The target was an IraD/Gp25-like domain-containing protein from Gammaproteobacteria, or possibly one domain of it. Its binding site spanned a helical face, the neighboring strands and nearby loops, mixing charged and hydrophobic side chains.

Target sequence: MQGMNNETGKVIDSVSHLKQSIIDIITTPIGSRVMRRDYGCGLFSLIDSPVNATLIAGIRTSVIEALDRYEPRVKVRKVEVNSIESGVISISLEALYLLENRMFTLEDLKVEQR

Starting antibody Fv: VH: QVQLQESGAELVRPGASVKLSCKASGYTVTRYAMNWVKQRPGQGLEWIGNIYPDKSNINYNQKFKDKATLTVDKSSNTAYIQLSSPTSEDSAVYYCTRMGTILDYWGQGTTLTVSA VL: DIQLTQSPALMSASPGEKVTMTCSASSSVDDAYWYQQKPRSSPKPWIYLTDELASGVPARFSGSGSGTSYSLTISSMEAEDAATYYCQQDIDLTSTFGGGTKLELK

Co-folded model of the target and the binder:
Amino acid sequence: MQGMNNETGKVIDSVSHLKQSIIDIITTPIGSRVMRRDYGCGLFSLIDSPVNATLIAGIRTSVIEALDRYEPRVKVRKVEVNSIESGVISISLEALYLLENRMFTLEDLKVEQR
Amino acid sequence: QVQLQESGAELVRPGASVKLSCKASGYTVTRYAMNWVKQRPGQGLEWIGNIYPDKSNINYNQKFKDKATLTVDKSSNTAYIQLSSPTSEDSAVYYCTRMGTILDYWGQGTTLTVSA
Amino acid sequence: DIQLTQSPALMSASPGEKVTMTCSASSSVDDAYWYQQKPRSSPKPWIYLTDELASGVPARFSGSGSGTSYSLTISSMEAEDAATYYCQQDIDLTSTFGGGTKLELK
Repeated sequence: MQGMNNETGKVIDSVSHLKQSIIDIITTPIGSRVMRRDYGCGLFSLIDSPVNATLIAGIRTSVIEALDRYEPRVKVRKVEVNSIESGVISISLEALYLLENRMFTLEDLKVEQR
Repeated sequence: QVQLQESGAELVRPGASVKLSCKASGYTVTRYAMNWVKQRPGQGLEWIGNIYPDKSNINYNQKFKDKATLTVDKSSNTAYIQLSSPTSEDSAVYYCTRMGTILDYWGQGTTLTVSA
Repeated sequence: DIQLTQSPALMSASPGEKVTMTCSASSSVDDAYWYQQKPRSSPKPWIYLTDELASGVPARFSGSGSGTSYSLTISSMEAEDAATYYCQQDIDLTSTFGGGTKLELK
């Protein structure tokens, strides 16, 4: 008997728009859009801070707040900071697609500050 | 500048149906689930239920299933809770609150008093 | 129906004391969420996803737990921390609040 995974291909295609929206939100610094100065993620103001547990917590909270504000179709279930390198942050997240009550993941999202 | 503005205090007689409102500003009310929470004087928070954006998904605490009816009016950007057959046990503050990852914005609360 | 039991219902702490309060679920939940409420005010988001502080929450606060057992800790009590704290769970698109822990300044 095949379980829910036989439908994963269809589910993956149906959530690609959600993933694109999430990527756009997280990779857009607040204030960087001329027509939407409040749009984006606040993590970019943290990038000059010393790398420690406080910074990691701040990045996670900034991501959650940005998604709650701009992507209401999902509820964040987990944000993991995979790495912080000079100018590049790698993030993975798990989210619940509310309309379908279905979990999905976005792994290894690279965020660069320039 | 998301705000949830709730209707003013209500004094009702037992049995008289009442409808409380929660007007959203700074966002479109149908984009987020709206939750309703009851708090009696000196008591804790009780979740009443929520209504999801397309109105096809309304969830109730079993305690309130036959008491409360949740609706949303897109044209006025307003959520509502209607309480049927109020009794003194329904005297409380009623909050509307928006669902993010947490209940992130709360109305100021509407005091309902059910008189004898 | 998942029930949340907060303990203690009432506690006091002097400035500088460590404070820990608990939230127990009747069955396993994914995460706890915490709210601070002061008299005559709406609850405020305090802790997301068990351990993530909401914006503006002082770093002396922390959350922890898993399964059926969760806690909120204040490493060093401040006068402004006197409030009632509520835990919440939201599994299966429904929600439950705990009964609250009232924290008073001693």

HC and LC denote the antibody's heavy and light chains, and numbering runs sequentially along each chain shown. All structures and outcomes were model predictions, so experiments might show something different. Each mutant was made from the running best and compared with it, beginning with the starting design.

## Mutant 1: HC 32

Under the mutation of HC tyrosine 32 to phenylalanine, predicted affinity moved sharply downward. In CDR-H1, Tyr32 had hydrogen-bonded to the backbone of target Asp68 and Arg69 and rested against Pro72. Phenylalanine keeps the ring but lacks the hydroxyl, which may have mattered in this early interface. The mutant gave no reliable pose to confirm that and was dropped.

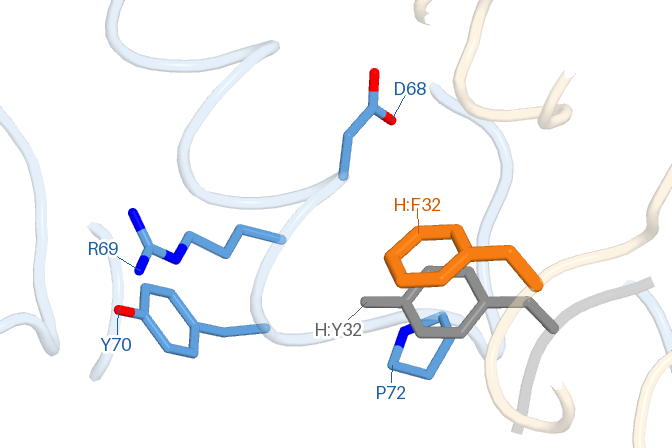
HC tyrosine 32 to phenylalanine near target Asp68, Arg69 and Pro72, with the old side chain gray, the new one orange and target residues blue. Here and below, any dashes link polar atoms that lie close in one sampled model; the text goes by what most predictions agree on, which may be fewer bonds.

## Mutant 2: HC 31 and 32

With HC arginine 31 and tyrosine 32 both mutated to lysine, interaction with the target was predicted to be disfavored. Both original residues had leaned on target Pro72. The complex could not be modeled with confidence, and the loss could not be assigned to either lysine. The starting design stayed in place.

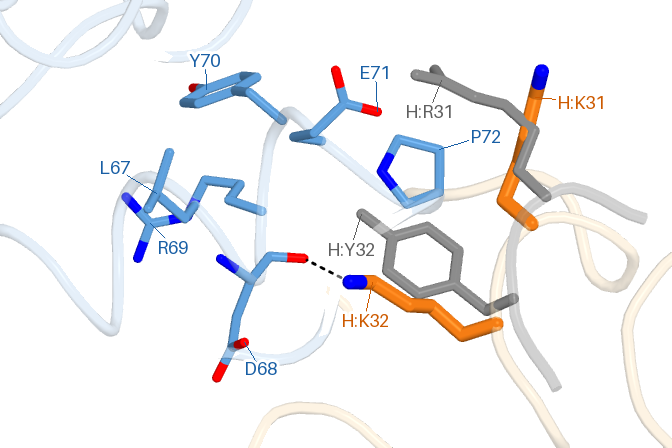
HC arginine 31 and tyrosine 32 to lysine, near target Asp68, Arg69 and Pro72.

## Mutant 3: HC 55

Mutating HC lysine 55 to isoleucine shifted predicted binding favorably. The CDR-H2 lysine had made no consistent contact, whereas isoleucine settled against target Leu98 and Leu99. A branched hydrocarbon probably suited these leucines better than a flexible, charged side chain. HC Tyr52 also gained a hydrogen bond to the backbone of target Pro72, while LC Asp51 lost its salt bridge to target Arg60. This mutant became the running best.

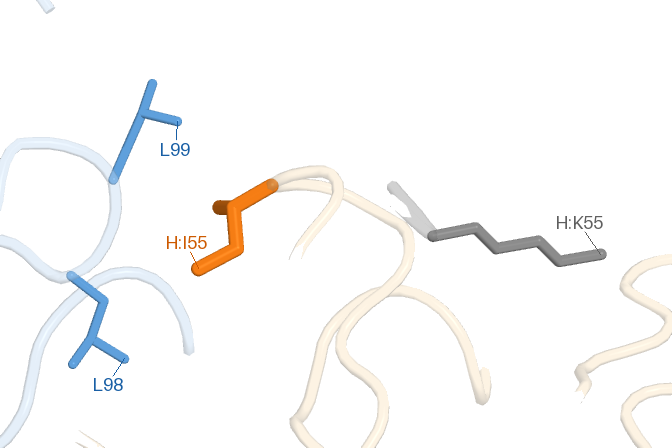
HC lysine 55 to isoleucine beside target Leu98 and Leu99, with the old binder laid onto the new pose.

## Mutant 4: HC 100

Under HC glycine 100 to alanine, computed affinity hardly moved. The CDR-H3 glycine had only grazed target Asp68 and Lys75. Alanine's methyl group packed against Asp68, and a like-charge approach between that residue and HC Asp104 disappeared. These changes brought no clear benefit, and the running best kept its glycine.

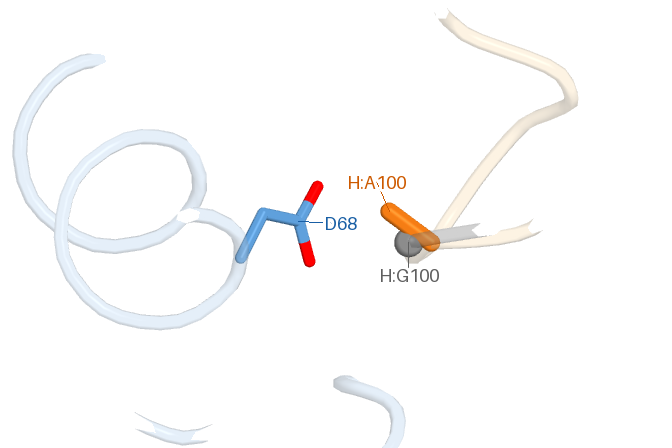
HC glycine 100 to alanine beside target Asp68.

## Mutant 5: LC 31

With LC aspartate 31 mutated to asparagine, the modeled interaction was favored. The CDR-L1 aspartate had lacked a stable partner, but asparagine hydrogen-bonded to the backbone of target Arg77. Its amide can donate a hydrogen bond, which a carboxylate cannot, and this may explain the gain. HC Met99 and LC Asp90 also packed against target Lys75, and the salt bridge from LC Asp51 to target Arg60 returned, although LC Ser55 lost its hydrogen bond to target Glu65. The mutation was carried forward.

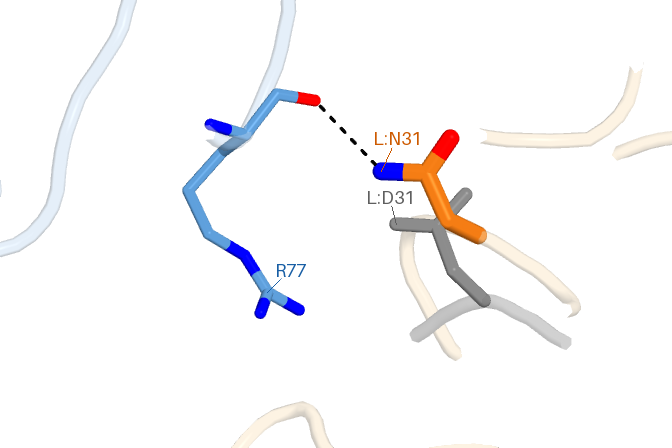
LC aspartate 31 to asparagine beside target Arg77.

## Mutant 6: HC 31 and 32

HC arginine 31 to isoleucine and tyrosine 32 to leucine, placed together in the running best, left predicted binding about where it was. Ile31 took over the contact with target Pro72, but Leu32 made none of tyrosine's hydrogen bonds and merely brushed Asp68 and Pro72. Hydrogen bonds from HC Gly100 and Thr101 to target Lys75, and from HC Tyr52 to target Pro72, also vanished. The contacts did not explain why this cost so little. Neither mutation was kept.

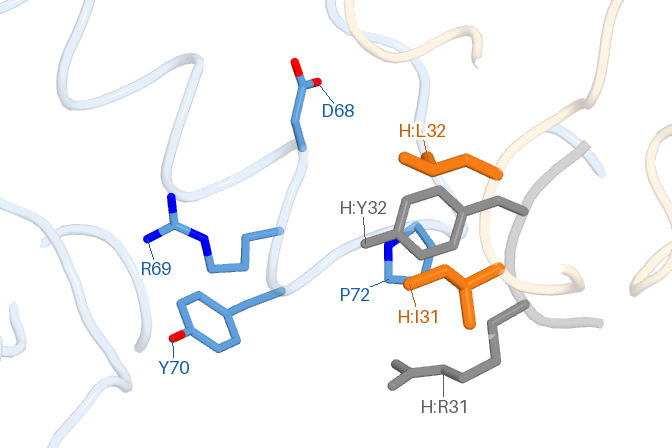
HC arginine 31 to isoleucine and tyrosine 32 to leucine, near target Asp68, Arg69 and Pro72.

## Mutant 7: HC 33 and 100

Under HC alanine 33 to isoleucine together with glycine 100 to alanine, predicted affinity moved upward. Ala33 in CDR-H1 had made no lasting contact, while the longer isoleucine reached target Leu98, displacing HC Tyr52 and Ile55 as its partner. Ala100 packed on target Asp68 and retained the backbone hydrogen bond to Lys75, which LC Leu93 now touched as well.

Since Ala100 alone had been neutral, hydrophobic packing by Ile33 was a plausible source of the gain. However, Ile33 was never tested alone, and the two may have cooperated. Both entered the running best.

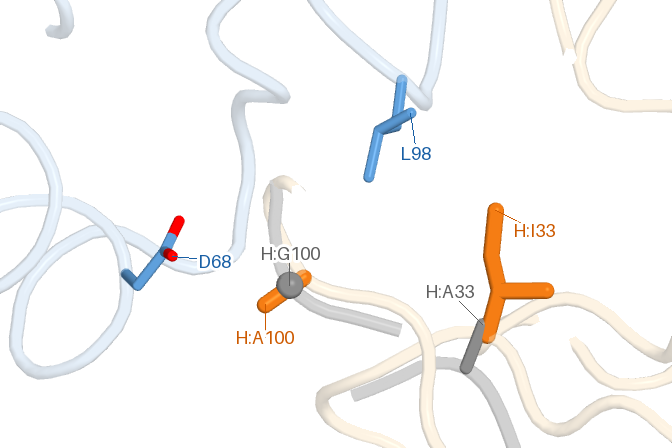
HC alanine 33 to isoleucine and glycine 100 to alanine, with target Leu98 and Asp68.

## Mutant 8: HC 32

With HC tyrosine 32 mutated to arginine, the computed interaction was essentially unaffected. Arginine preserved the hydrogen bond to the backbone of target Asp68 and the packing on Pro72, but lost the bond to Arg69. HC Tyr52 and Ile55 gained contacts with the target's Leu98–Leu99 pair. Tyrosine was retained, though it appeared replaceable in this more developed interface.

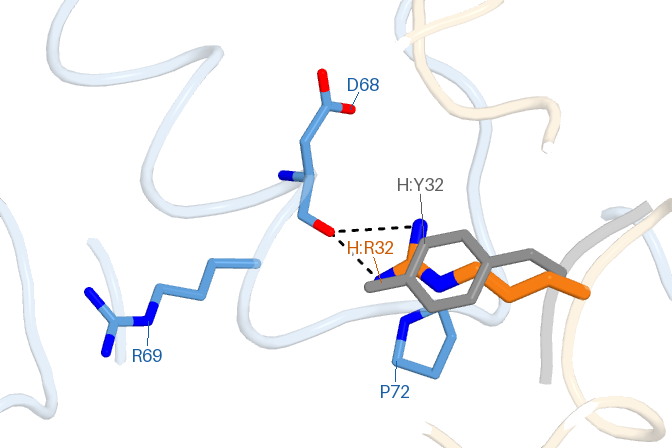
HC tyrosine 32 to arginine near target Asp68, Arg69 and Pro72.

## Mutant 9: LC 30

LC aspartate 30 to tyrosine shifted predicted binding unfavorably. In the running best, this CDR-L1 aspartate formed a salt bridge with target Arg77, whereas tyrosine only lay against it. Target Lys75 also lost its salt bridge with LC Asp90, its hydrogen bond with HC Ala100 and its packing with LC Leu93. A neutral ring was probably a poor exchange for a negative charge beside these basic residues, so aspartate stayed.

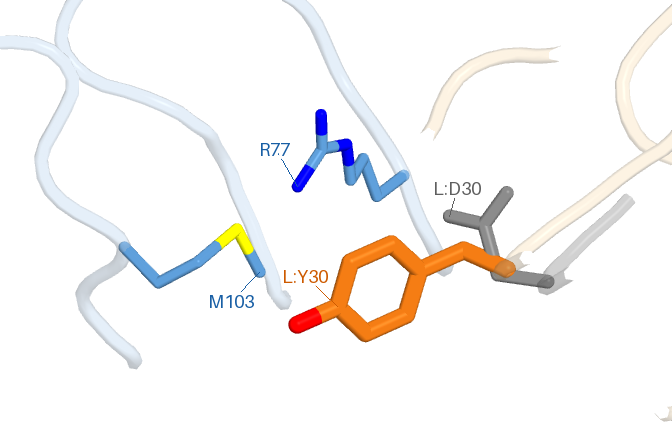
LC aspartate 30 to tyrosine near target Arg77 and Met103.

## Mutant 10: LC 52

Under LC glutamate 52 to leucine, modeled affinity rose. The CDR-L2 glutamate had formed a salt bridge with target Arg60 and a hydrogen bond with Thr61. Leucine gave up both, but still packed on Arg60 and added Ala57. HC Tyr52 and Ile55 also gained contacts with target Leu98 and Leu99, respectively. Exposed salt bridges compete with water, and LC Asp51 already paired with Arg60, so covering the helix with a compact nonpolar group may have been worth more. This became the running best.

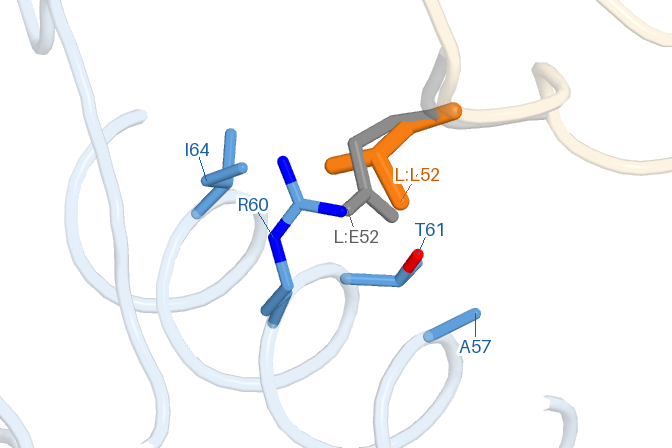
LC glutamate 52 to leucine near target Ala57, Arg60 and Thr61.

## Mutant 11: LC 91

With LC isoleucine 91 mutated to leucine, the predicted interaction was largely unaffected. Both isomers only skimmed target Arg77 from CDR-L3, so moving the branch point presumably had little to act on. Isoleucine remained.

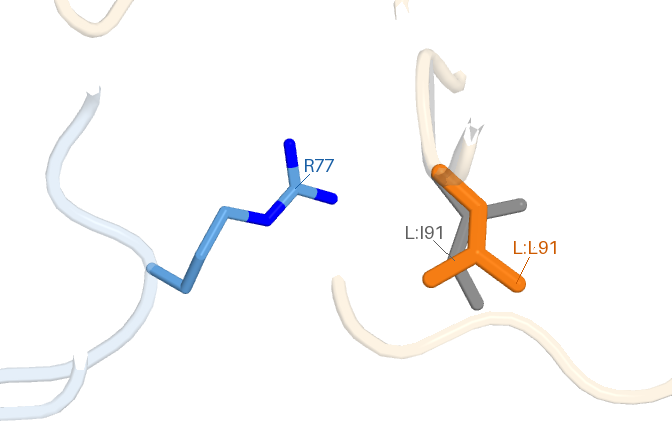
LC isoleucine 91 to leucine near target Arg77.

## Mutant 12: LC 94

LC threonine 94 to arginine left computed binding roughly unchanged. Neither residue engaged the target consistently from this CDR-L3 position. LC Asp90 lost a backbone hydrogen bond to target Arg77, and HC Asp104 drew close to the like-charged target Asp68, without evident cost. The mutation was not adopted.

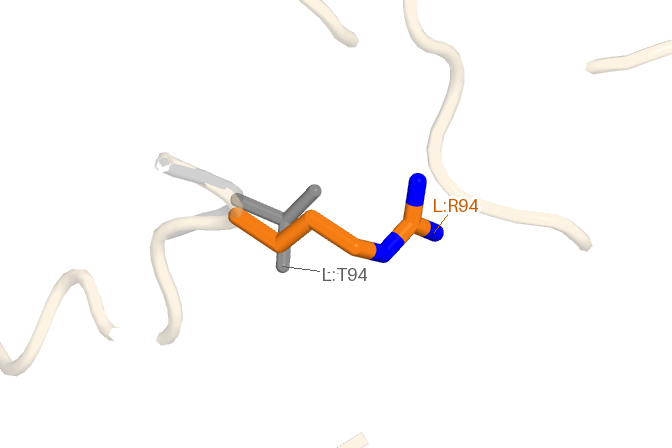
LC threonine 94 to arginine, with no target residue close enough to be drawn.

## Mutant 13: HC 31

Under HC arginine 31 to lysine, predicted affinity stayed about level. Lysine rested on target Pro72 as arginine had, and the running best was unchanged. This hinted that the loss in mutant 2 had come from position 32, although the surrounding design had since changed.

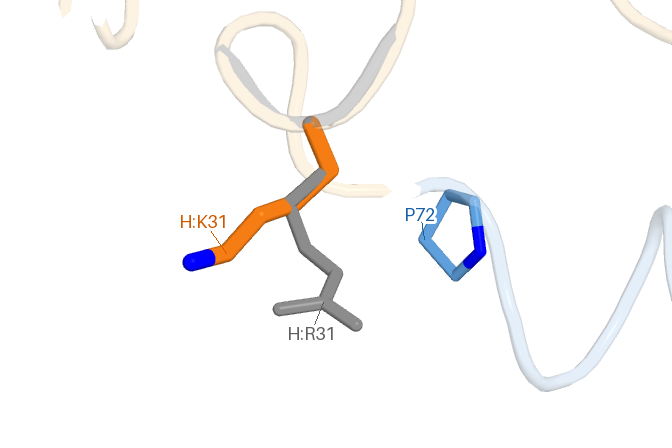
HC arginine 31 to lysine beside target Pro72.

## Mutant 14: HC 31

With HC arginine 31 mutated to isoleucine, the modeled interaction was neither clearly favored nor disfavored. Isoleucine also packed on target Pro72, while HC Tyr32 lost its hydrogen bond to the backbone of target Arg69. Position 31 seemed to supply a nonpolar contact for which charge mattered little. Arginine was kept.

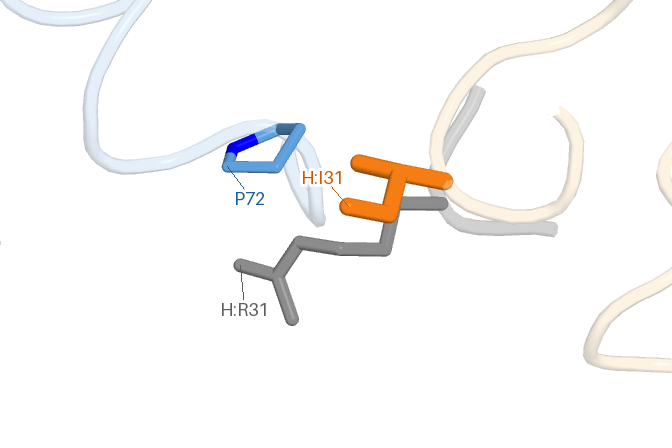
HC arginine 31 to isoleucine beside target Pro72.

## Mutant 15: LC 52

LC leucine 52 to tyrosine, placed in the running best, shifted predicted binding unfavorably. Tyrosine still packed on target Arg60, reached Ile64 and hydrogen-bonded to the backbone of Val79. However, it left Ala57, and LC Asp51 lost its salt bridge to target Arg60. The larger ring may have fitted this part of the helix less well despite its new contacts. Leucine stayed.

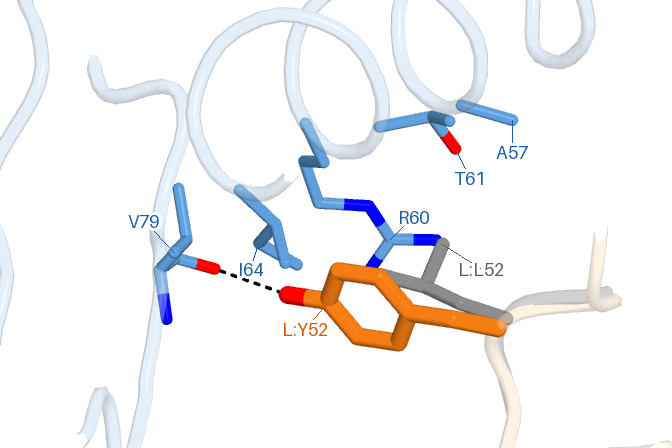
LC leucine 52 to tyrosine near target Ala57, Arg60, Ile64 and Val79.

## The final design

The overall best was mutant 10, which had a confidently modeled interface and was predicted to bind far better than the starting design. It carried HC Ile33, Ile55 and Ala100, with LC Asn31 and Leu52.

Final sequence: VH: QVQLQESGAELVRPGASVKLSCKASGYTVTRYIMNWVKQRPGQGLEWIGNIYPDISNINYNQKFKDKATLTVDKSSNTAYIQLSSPTSEDSAVYYCTRMATILDYWGQGTTLTVSA VL: DIQLTQSPALMSASPGEKVTMTCSASSSVDNAYWYQQKPRSSPKPWIYLTDLLASGVPARFSGSGSGTSYSLTISSMEAEDAATYYCQQDIDLTSTFGGGTKLELK

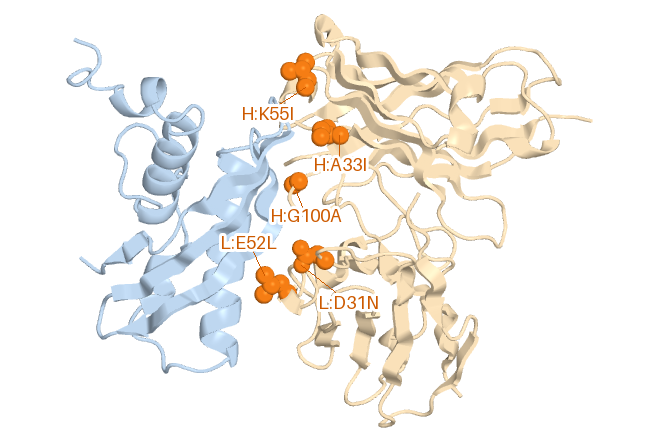
The whole final complex, with the target pale blue, the binder pale orange and side chains that differ from the start as orange spheres.

## What this target wants

The predictions favored hydrophobic cover in two places. Target Leu98 and Leu99 were met by HC Ile33, Tyr52 and Ile55, with LC Leu93 alongside. On the helix, target Ala57 and Arg60 suited a medium-sized aliphatic residue at LC 52, while LC Tyr48, LC Leu49 and HC Thr101 covered target Ile64.

Between these patches, the models favored polar partners. LC Asp30 and Asp90 paired with the basic strand bearing target Lys75 and Arg77, and LC Asp51 paired with target Arg60. Exposed target backbone took hydrogen bonds from the neutral amide of LC Asn31 and from HC Ala100 and Thr101. At HC 32, tyrosine was a safe choice, although arginine and leucine were tolerated in later designs. HC 31, LC 91 and LC 94 were indifferent to the substitutions that could be assessed.

The predictions argued against phenylalanine at HC 32 or paired lysines at HC 31 and 32, at least in the starting design, and against tyrosine at LC 30 or 52. They also favored replacing charged residues that lacked a partner, as at HC 55 and LC 31, with side chains matched to the nearby target surface.